Biochemist: The target is a DUF1540 domain-containing protein from Clostridium, possibly just one domain of it: MSKKLRCGAEHCYNNVNNFCIANVIHVGGTDAYTSPETACNTFVEKTDIRGTSHFINRNLLGGFRQLFSHQTVEMAPRVDCDAENCTYNVNKICGAEYVEIHGENATTSEKTQCETFR

The starting minibinder is: SKRIARMFIRLLKAALKGKPLSKKVKKDLKEVIRLAKAYENDEISEYELMEKMADIGNKNPQLHEAMMEAIHKGVKLRQ

Modelled complex:
């Protein structure tokens, strides 16, 4: 069925209502054996002017759906992932049904992590 | 809702205030405002408003940025 993603990195430009409105995200962690060794490499801080250059990877309609809806609107990007040690990794694409990204106070990619890593 | 659409337009205008706007941005902003008016008058649906605004923003980088700013602020201001 449809994948679910929740993201706690509220400082990310792509974060709206703890959903990610990017079309694709890239999770790093080629040699990771634990969640903290992963990171969302698509993270861009809301105050970083370079973040505006990524607008083509942004689901603007998804952003509007989050703004206009009073109900939960499920949406999730495709998750490309370098963490080949993760049980959910299938040829560098995440096959997990539920992905949780942490990084509540993250101001850089390195402060984020994939909690779903297993 | 119509209240959220009005809030979005206010936030969008605020995000663009004081910035140099090209002819294309001015034209596209007028179209966004026209679409919001059409929704207010029940001439288009809420989903149609969202789709058409997104299409405009996907073709206009400066407006896309302002729309994202308005969305971020609007999500925090609604209850």
């Amino acid at each position: 069925m449809s994948k679910k993603l929740r993201c706690g990195a509220e400082h990310c430009y792509n974060n709206v209502n703890n959903f990610c409105i990017a079309n694709v995200i890239h999770v790093g962690g080629t040699d990771a054996y634990t969640s903290p060794e992963t990171a969302c490499n698509t993270f861009v801080e809301k105050t970083d002017i370079r973040g505006t250059s990524h607008f083509i990877n942004r689901n603007l309609l998804g952003g509007f759906r989050q703004l206009f809806s009073h109900q939960t609107v499920e949406m999730a990007p495709r998750v490309d992932c370098d963490a080949e040690n993760c049980t959910y990794n299938v040829n560098k694409i995440c096959g997990a049904e539920y992905v949780e990204i942490h990084g509540e106070n993250a101001t850089t990619s390195e402060k984020t992590q994939c909690e779903t890593f297993r | 809702s119509k209240r959220i659409a009005r809030m979005f337009i206010r936030l969008l205008k605020a995000a663009l205030k004081g910035k140099p706007l090209s002819k294309k941005v001015k034209k596209d902003l007028k179209e966004v405002i026209r679409l919001a008016k059409a929704y207010e008058n029940d001439e288009i649906s809420e989903y149609e408003l969202m789709e058409k605004m997104a299409d405009i923003g996907n073709k206009n980088p400066q407006l896309h940025e302002a729309m994202m700013e308005a969305i971020h602020k609007g999500v925090k201001l609604r209850q």

Where do they meet?

Structural biologist: Binder helices 1, 3 and 4 meet the target's helical residues L60, L61, F64, L67 and F68, along with loop residues including Y13, V16, F55 and R58. All structures and binding changes here come from computational prediction, with nothing measured at the bench.

Biochemist: In the binder, M50 touches target F64, R65 and F68, and M53 touches both those phenylalanines. What do M50Y and M53G do?

Structural biologist: They are predicted to be harmful. Tyrosine adds target L61, but glycine only grazes target F64, probably leaving a hollow and loosening the helix. The start remains the parent sequence, the best so far, on which each variant is built.

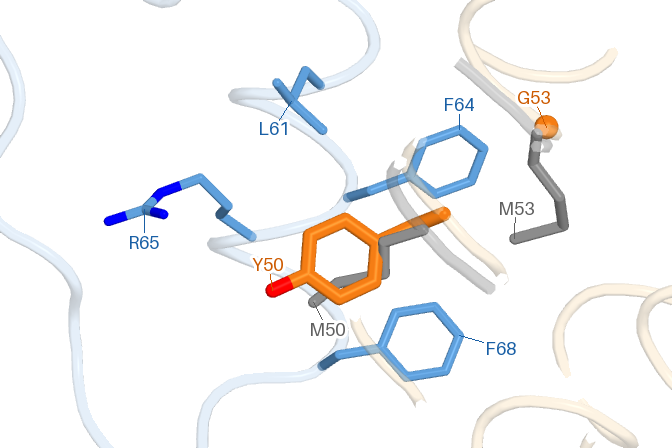
M50Y and M53G by target L61, F64, R65 and F68, with old side chains gray, new ones orange and target residues blue. The close-ups each come from a single predicted structure, whose polar contacts are dashed; the discussion ignores those that don't recur across predictions.

Biochemist: M68 rests against target Y13, I21, R58 and L60, while R78 hydrogen-bonds to the target backbone at Q66, L67 and S69. What about M68F with R78E?

Structural biologist: That variant is predicted to be strongly deleterious. The new ring trades target Y13 and L60 for V16, and glutamate makes no lasting contact, plausibly because it cannot donate arginine's hydrogen bonds.

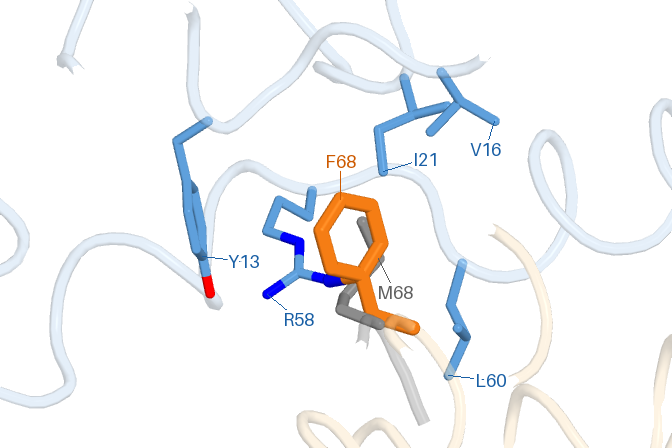
M68F beside target Y13, V16, I21, R58 and L60.

Biochemist: Suppose R78M replaces that backbone-bonding arginine, alongside A54V, where alanine meets target L60, L61 and F64?

Structural biologist: The pair is predicted to be very harmful. The binder cannot be placed reliably, so new contacts are unknown, though methionine also lacks a side-chain donor.

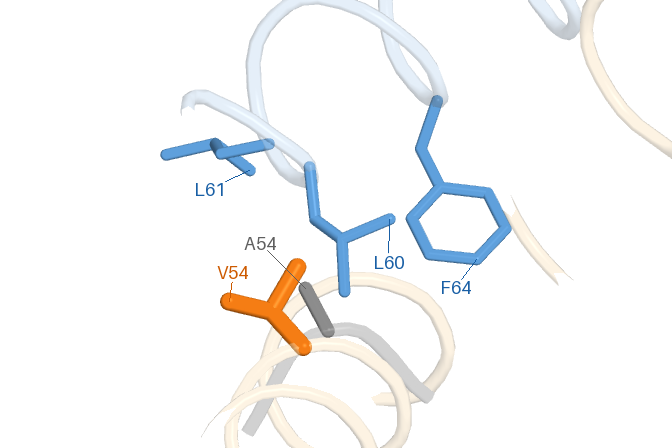
A54V beside target L60, L61 and F64.

Biochemist: And A54V, at that same patch, with E65Y, where glutamate touches target T52?

Structural biologist: This is predicted to be deleterious. Valine keeps alanine's partners, tyrosine reaches target Y13 and I49, and binder M50 loses target R65. Valine may crowd the patch, but evidently does not always prevent docking.

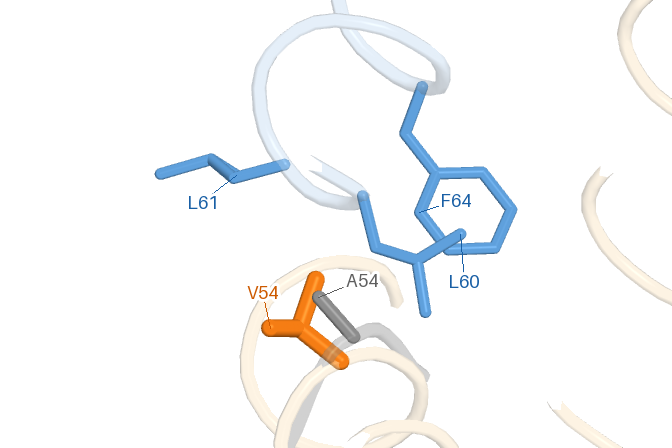
A54V facing target L60, L61 and F64.

Biochemist: E46 lies against target F68, and P61 against target F55. How do E46L and P61M fare?

Structural biologist: Together they are predicted to be harmful. Both keep their partners, yet binder M53 loses target F68, and binder M68 and H72 lose their links to target Y13. The binder may sit a little differently.

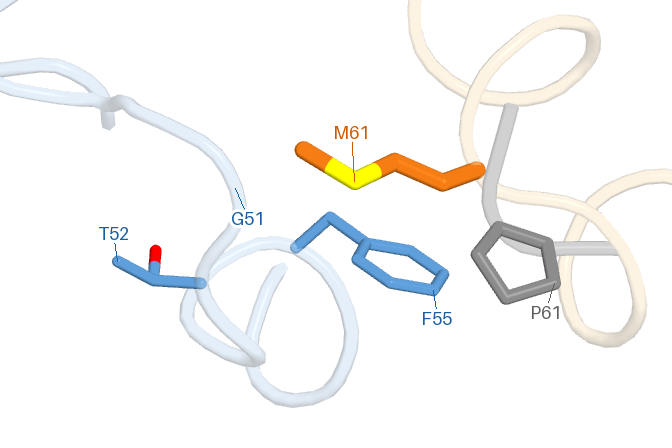
P61M near target G51, T52 and F55.

Biochemist: I71 nestles among target V16, G63, F64 and L67, and M50 against target F64, R65 and F68. What of M50F with I71H?

Structural biologist: These replacements are predicted to be severely deleterious, leaving no trustworthy arrangement. Burying polar histidine among nonpolar groups is a plausible cost, though the ring at 50 may contribute.

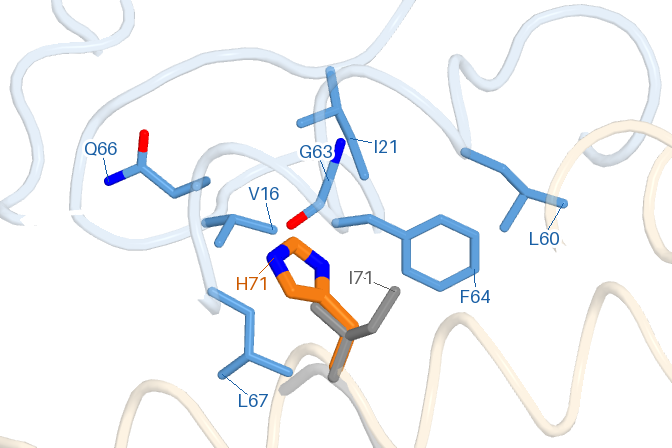
I71H among target V16, G63, F64 and L67.

Biochemist: F8 touches target F64 and L67, and R78 bonds to the target backbone. What happens with F8I and R78K?

Structural biologist: This variant is predicted to be beneficial and becomes the parent sequence. Isoleucine keeps both partners and adds target F68. Lysine preserves the bonds to target Q66, L67 and S69 and also leans on L67. A smaller hydrophobe and a retained donor may fit better, but neither can be credited separately.

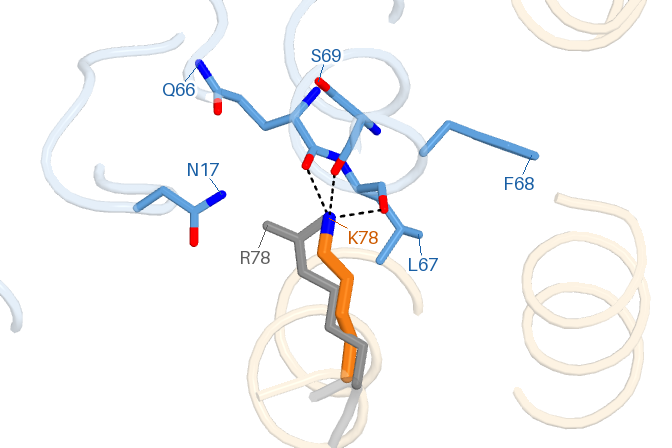
R78K beside target Q66, L67, F68 and S69.

Biochemist: H64 contacts target F55, R58 and L60, while K59 has no regular partner. What about K59F with H64D?

Structural biologist: They are predicted to be highly harmful. Phenylalanine finds no partner either. Aspartate forms a salt bridge with target R58 but loses L60, suggesting that charge pairing may not make up for histidine's packing.

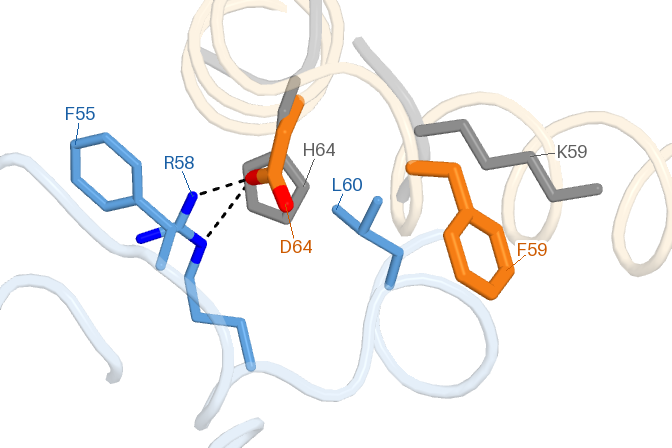
H64D and K59F with target F55, R58 and L60.

Biochemist: S1 brushes target F68, and H72 touches target Y13 and K46, bonding to the Y13 backbone. And with S1F and H72Y?

Structural biologist: The combination is predicted to be strongly deleterious. Phenylalanine reaches target H70, and tyrosine keeps histidine's contacts while adding target V16. Binder A5 loses target F68, but the contacts hardly explain so large a setback.

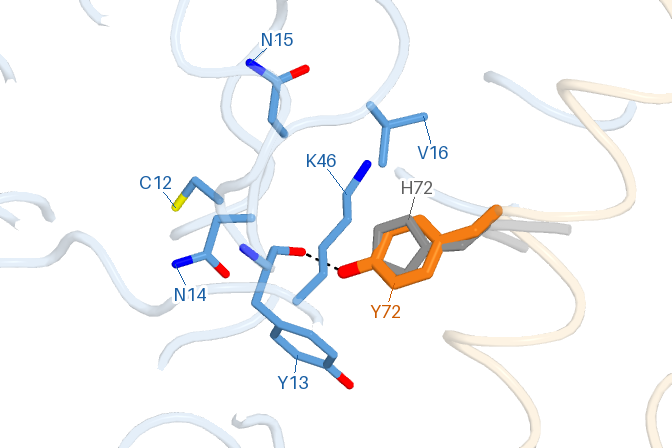
H72Y near target Y13, V16 and K46.

Biochemist: I4 sits against target L67 and F68, and H64 against target F55, R58 and L60. What do I4Q and H64K give?

Structural biologist: A variant predicted to be very harmful, with no dependable docking. Glutamine brings polarity to a greasy patch, and lysine may be repelled by target R58.

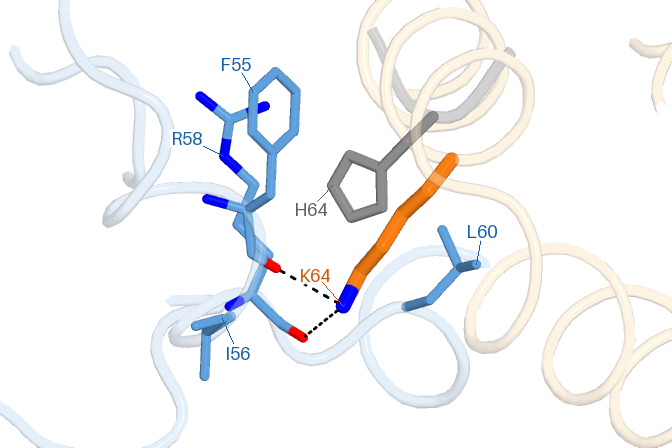
H64K beside target F55, I56, R58 and L60.

Biochemist: E51 only skims target L61, as G74 does target L67. How about E51H with G74S?

Structural biologist: That is predicted to be highly deleterious, although both new residues engage those leucines more fully. The contacts leave this unexplained.

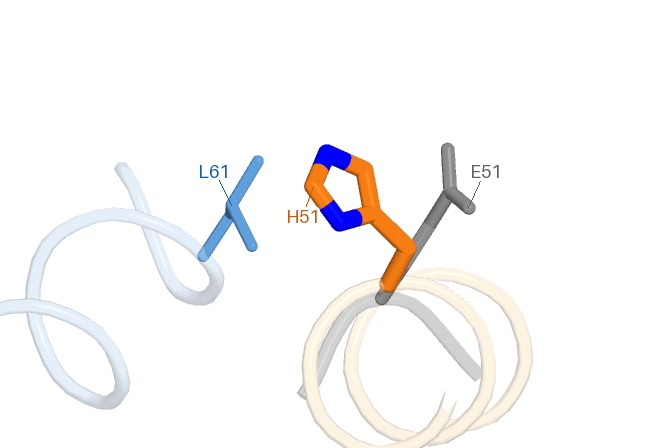
E51H next to target L61.

Biochemist: A5 meets target F68, and I71 now meets target V16, G63 and F64. What follows from A5R and I71S?

Structural biologist: They are predicted to be severely harmful, and the binder's position becomes uncertain. Arginine may be too bulky for alanine's spot, while serine probably gives up nonpolar packing.

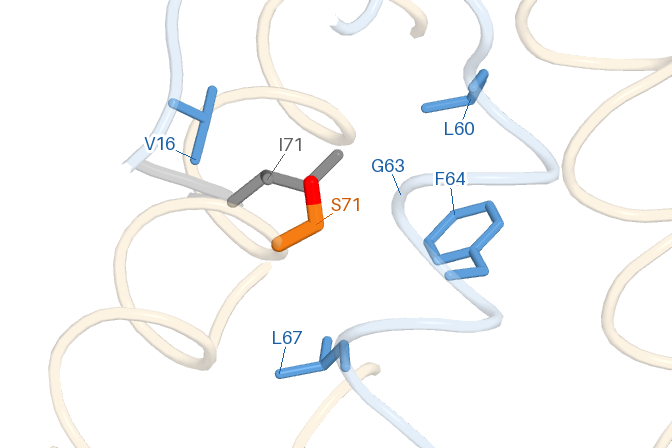
I71S among target V16, L60, G63, F64 and L67.

Biochemist: V75 touches target L67, and H64 has target F55, R58 and L60. What about H64F with V75I?

Structural biologist: This pair is predicted to be strongly deleterious. Phenylalanine retains histidine's partners, and isoleucine adds target V16, N17 and Q66. However, binder A5 and M53 lose target F68, and binder M68 loses target Y13, so local bulk may disturb packing elsewhere.

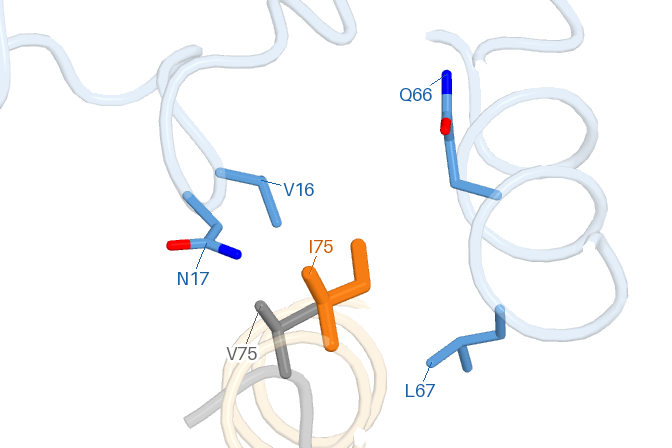
V75I beside target V16, N17, Q66 and L67.

Biochemist: E51 grazes target L61, while M68 spans target Y13, I21, R58 and L60. How do E51W and M68A turn out?

Structural biologist: They are predicted to be very harmful. Tryptophan still scarcely reaches target L61, and alanine loses target I21 and L60. Binder H64 and E65 gain polar links to target R58, which apparently cannot compensate.

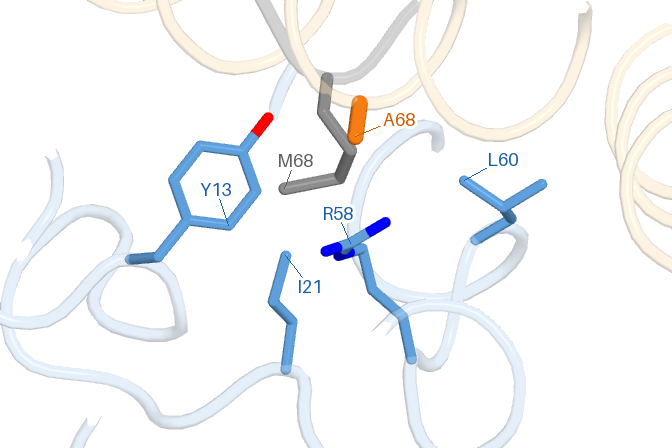
M68A near target Y13, I21, R58 and L60.

Biochemist: M53 presses on target F64 and F68, and N58 lightly contacts target F55, R58 and L60. What of M53Q with N58R?

Structural biologist: The variant is predicted to be severely deleterious, and no convincing complex emerges. Glutamine probably suits the aromatic patch poorly, and the new arginine could repel the target's own R58.

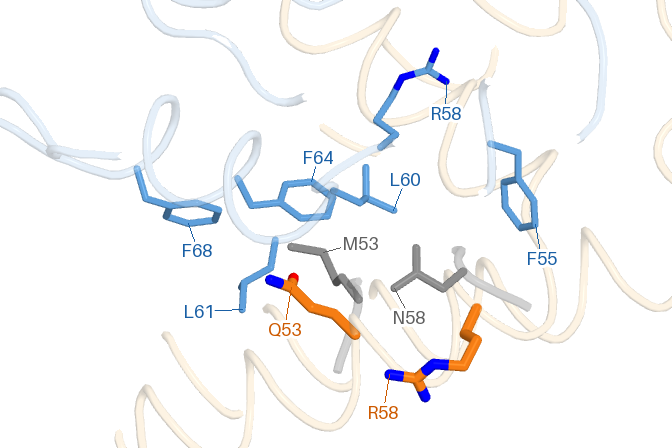
M53Q and N58R, overlaid on the parent's pose, with target F55, R58, F64 and F68.

Biochemist: Take I4L, where isoleucine meets target L67 and F68, with H64W, where histidine meets target F55, R58 and L60. What then?

Structural biologist: These replacements are predicted to be highly harmful, with no reliable placement. Tryptophan may be too large, or leucine the wrong shape.

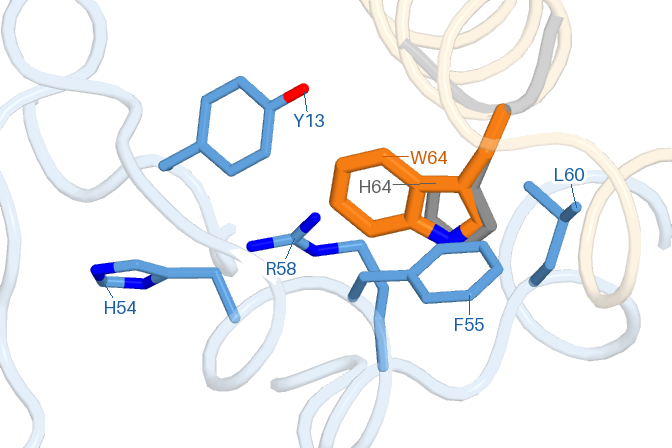
H64W, overlaid on the parent's pose, with target F55, R58 and L60.

Biochemist: I8 contacts target F64, L67 and F68, and L49 contacts target F68. What do I8V and L49I do?

Structural biologist: They are predicted to be helpful, and both join the parent sequence. Valine keeps only target F68, isoleucine has no persistent target contact, and binder V75 gains target N17. Trimming here may let the helices settle better, though the contacts alone do not explain the gain.

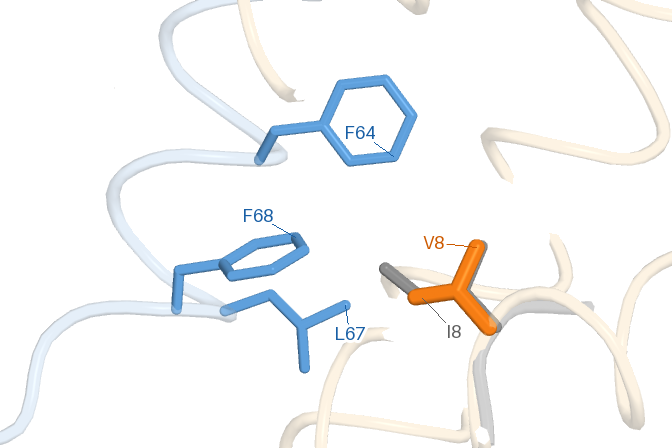
I8V beside target F64, L67 and F68.

Biochemist: R10 has no regular target partner, while M50 covers target F64, R65 and F68. And R10K with M50D?

Structural biologist: That is predicted to be strongly deleterious, and the docking is unresolved. A short, charged side chain against two aromatic rings is the likelier problem, despite target R65 nearby.

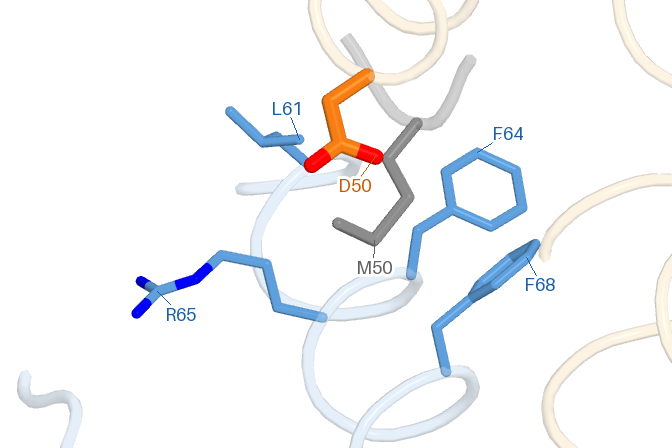
M50D, overlaid on the parent's pose, with target L61, F64, R65 and F68.

Biochemist: E65 now brushes target Y13, R50 and G51, and K78 bonds to the target backbone at Q66, L67 and S69. What about E65W with K78V?

Structural biologist: The pair is predicted to be very harmful. Tryptophan finds target I49, but valine holds nothing, and binder A54 loses target F64. Losing the backbone bonds is again a likely cost.

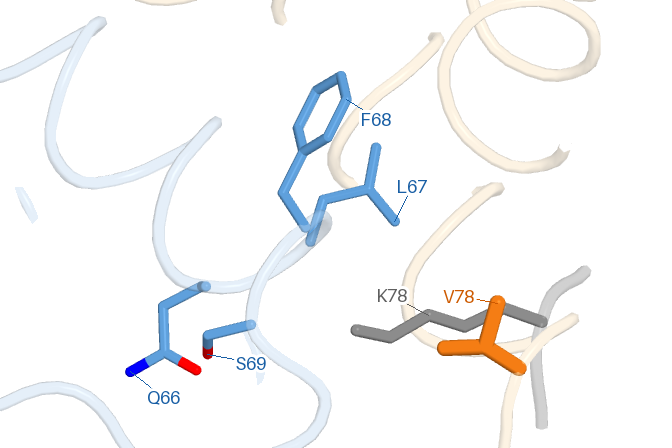
K78V beside target Q66, L67, F68 and S69.

Biochemist: Which design comes out best overall?

Structural biologist: The one carrying F8V, L49I and R78K, together predicted to be strongly beneficial relative to the start, with a confidently modelled interface: SKRIARMVIRLLKAALKGKPLSKKVKKDLKEVIRLAKAYENDEISEYEIMEKMADIGNKNPQLHEAMMEAIHKGVKLKQ

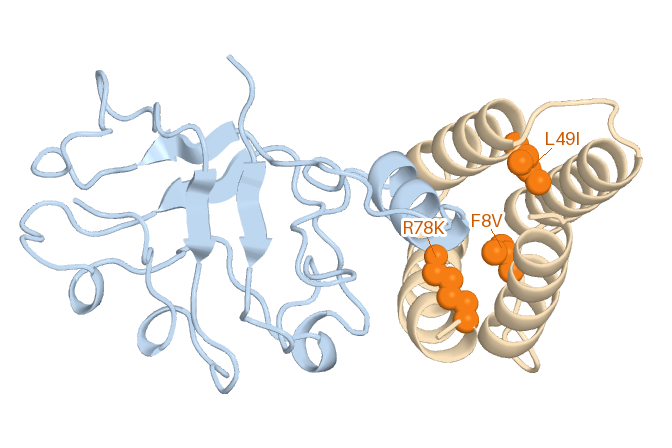
The final complex, with the target pale blue, the binder pale orange and side chains that differ from the start as orange spheres.

Biochemist: So what does this target want from a binder?

Structural biologist: The predictions favor closely fitted nonpolar side chains over target L60, L61, F64, L67 and F68. The binder supplies methionines at 50, 53, 67 and 68, isoleucines at 4 and 71, alanines at 5 and 54, and valines at 8 and 75.

Around that patch, they favor histidine at binder 64, against target F55, R58 and L60, and at binder 72, bonding to the target Y13 backbone. Binder 78 appears to need a long hydrogen-bond donor, lysine or arginine, for the target backbone at Q66, L67 and S69.

They disfavor polar or charged replacements in the hydrophobic patch, cutting back binder M53 or M68, removing the donor at 78, and adding large rings merely to gain contacts. Since the replacements come in pairs, each preference for a single position remains an inference.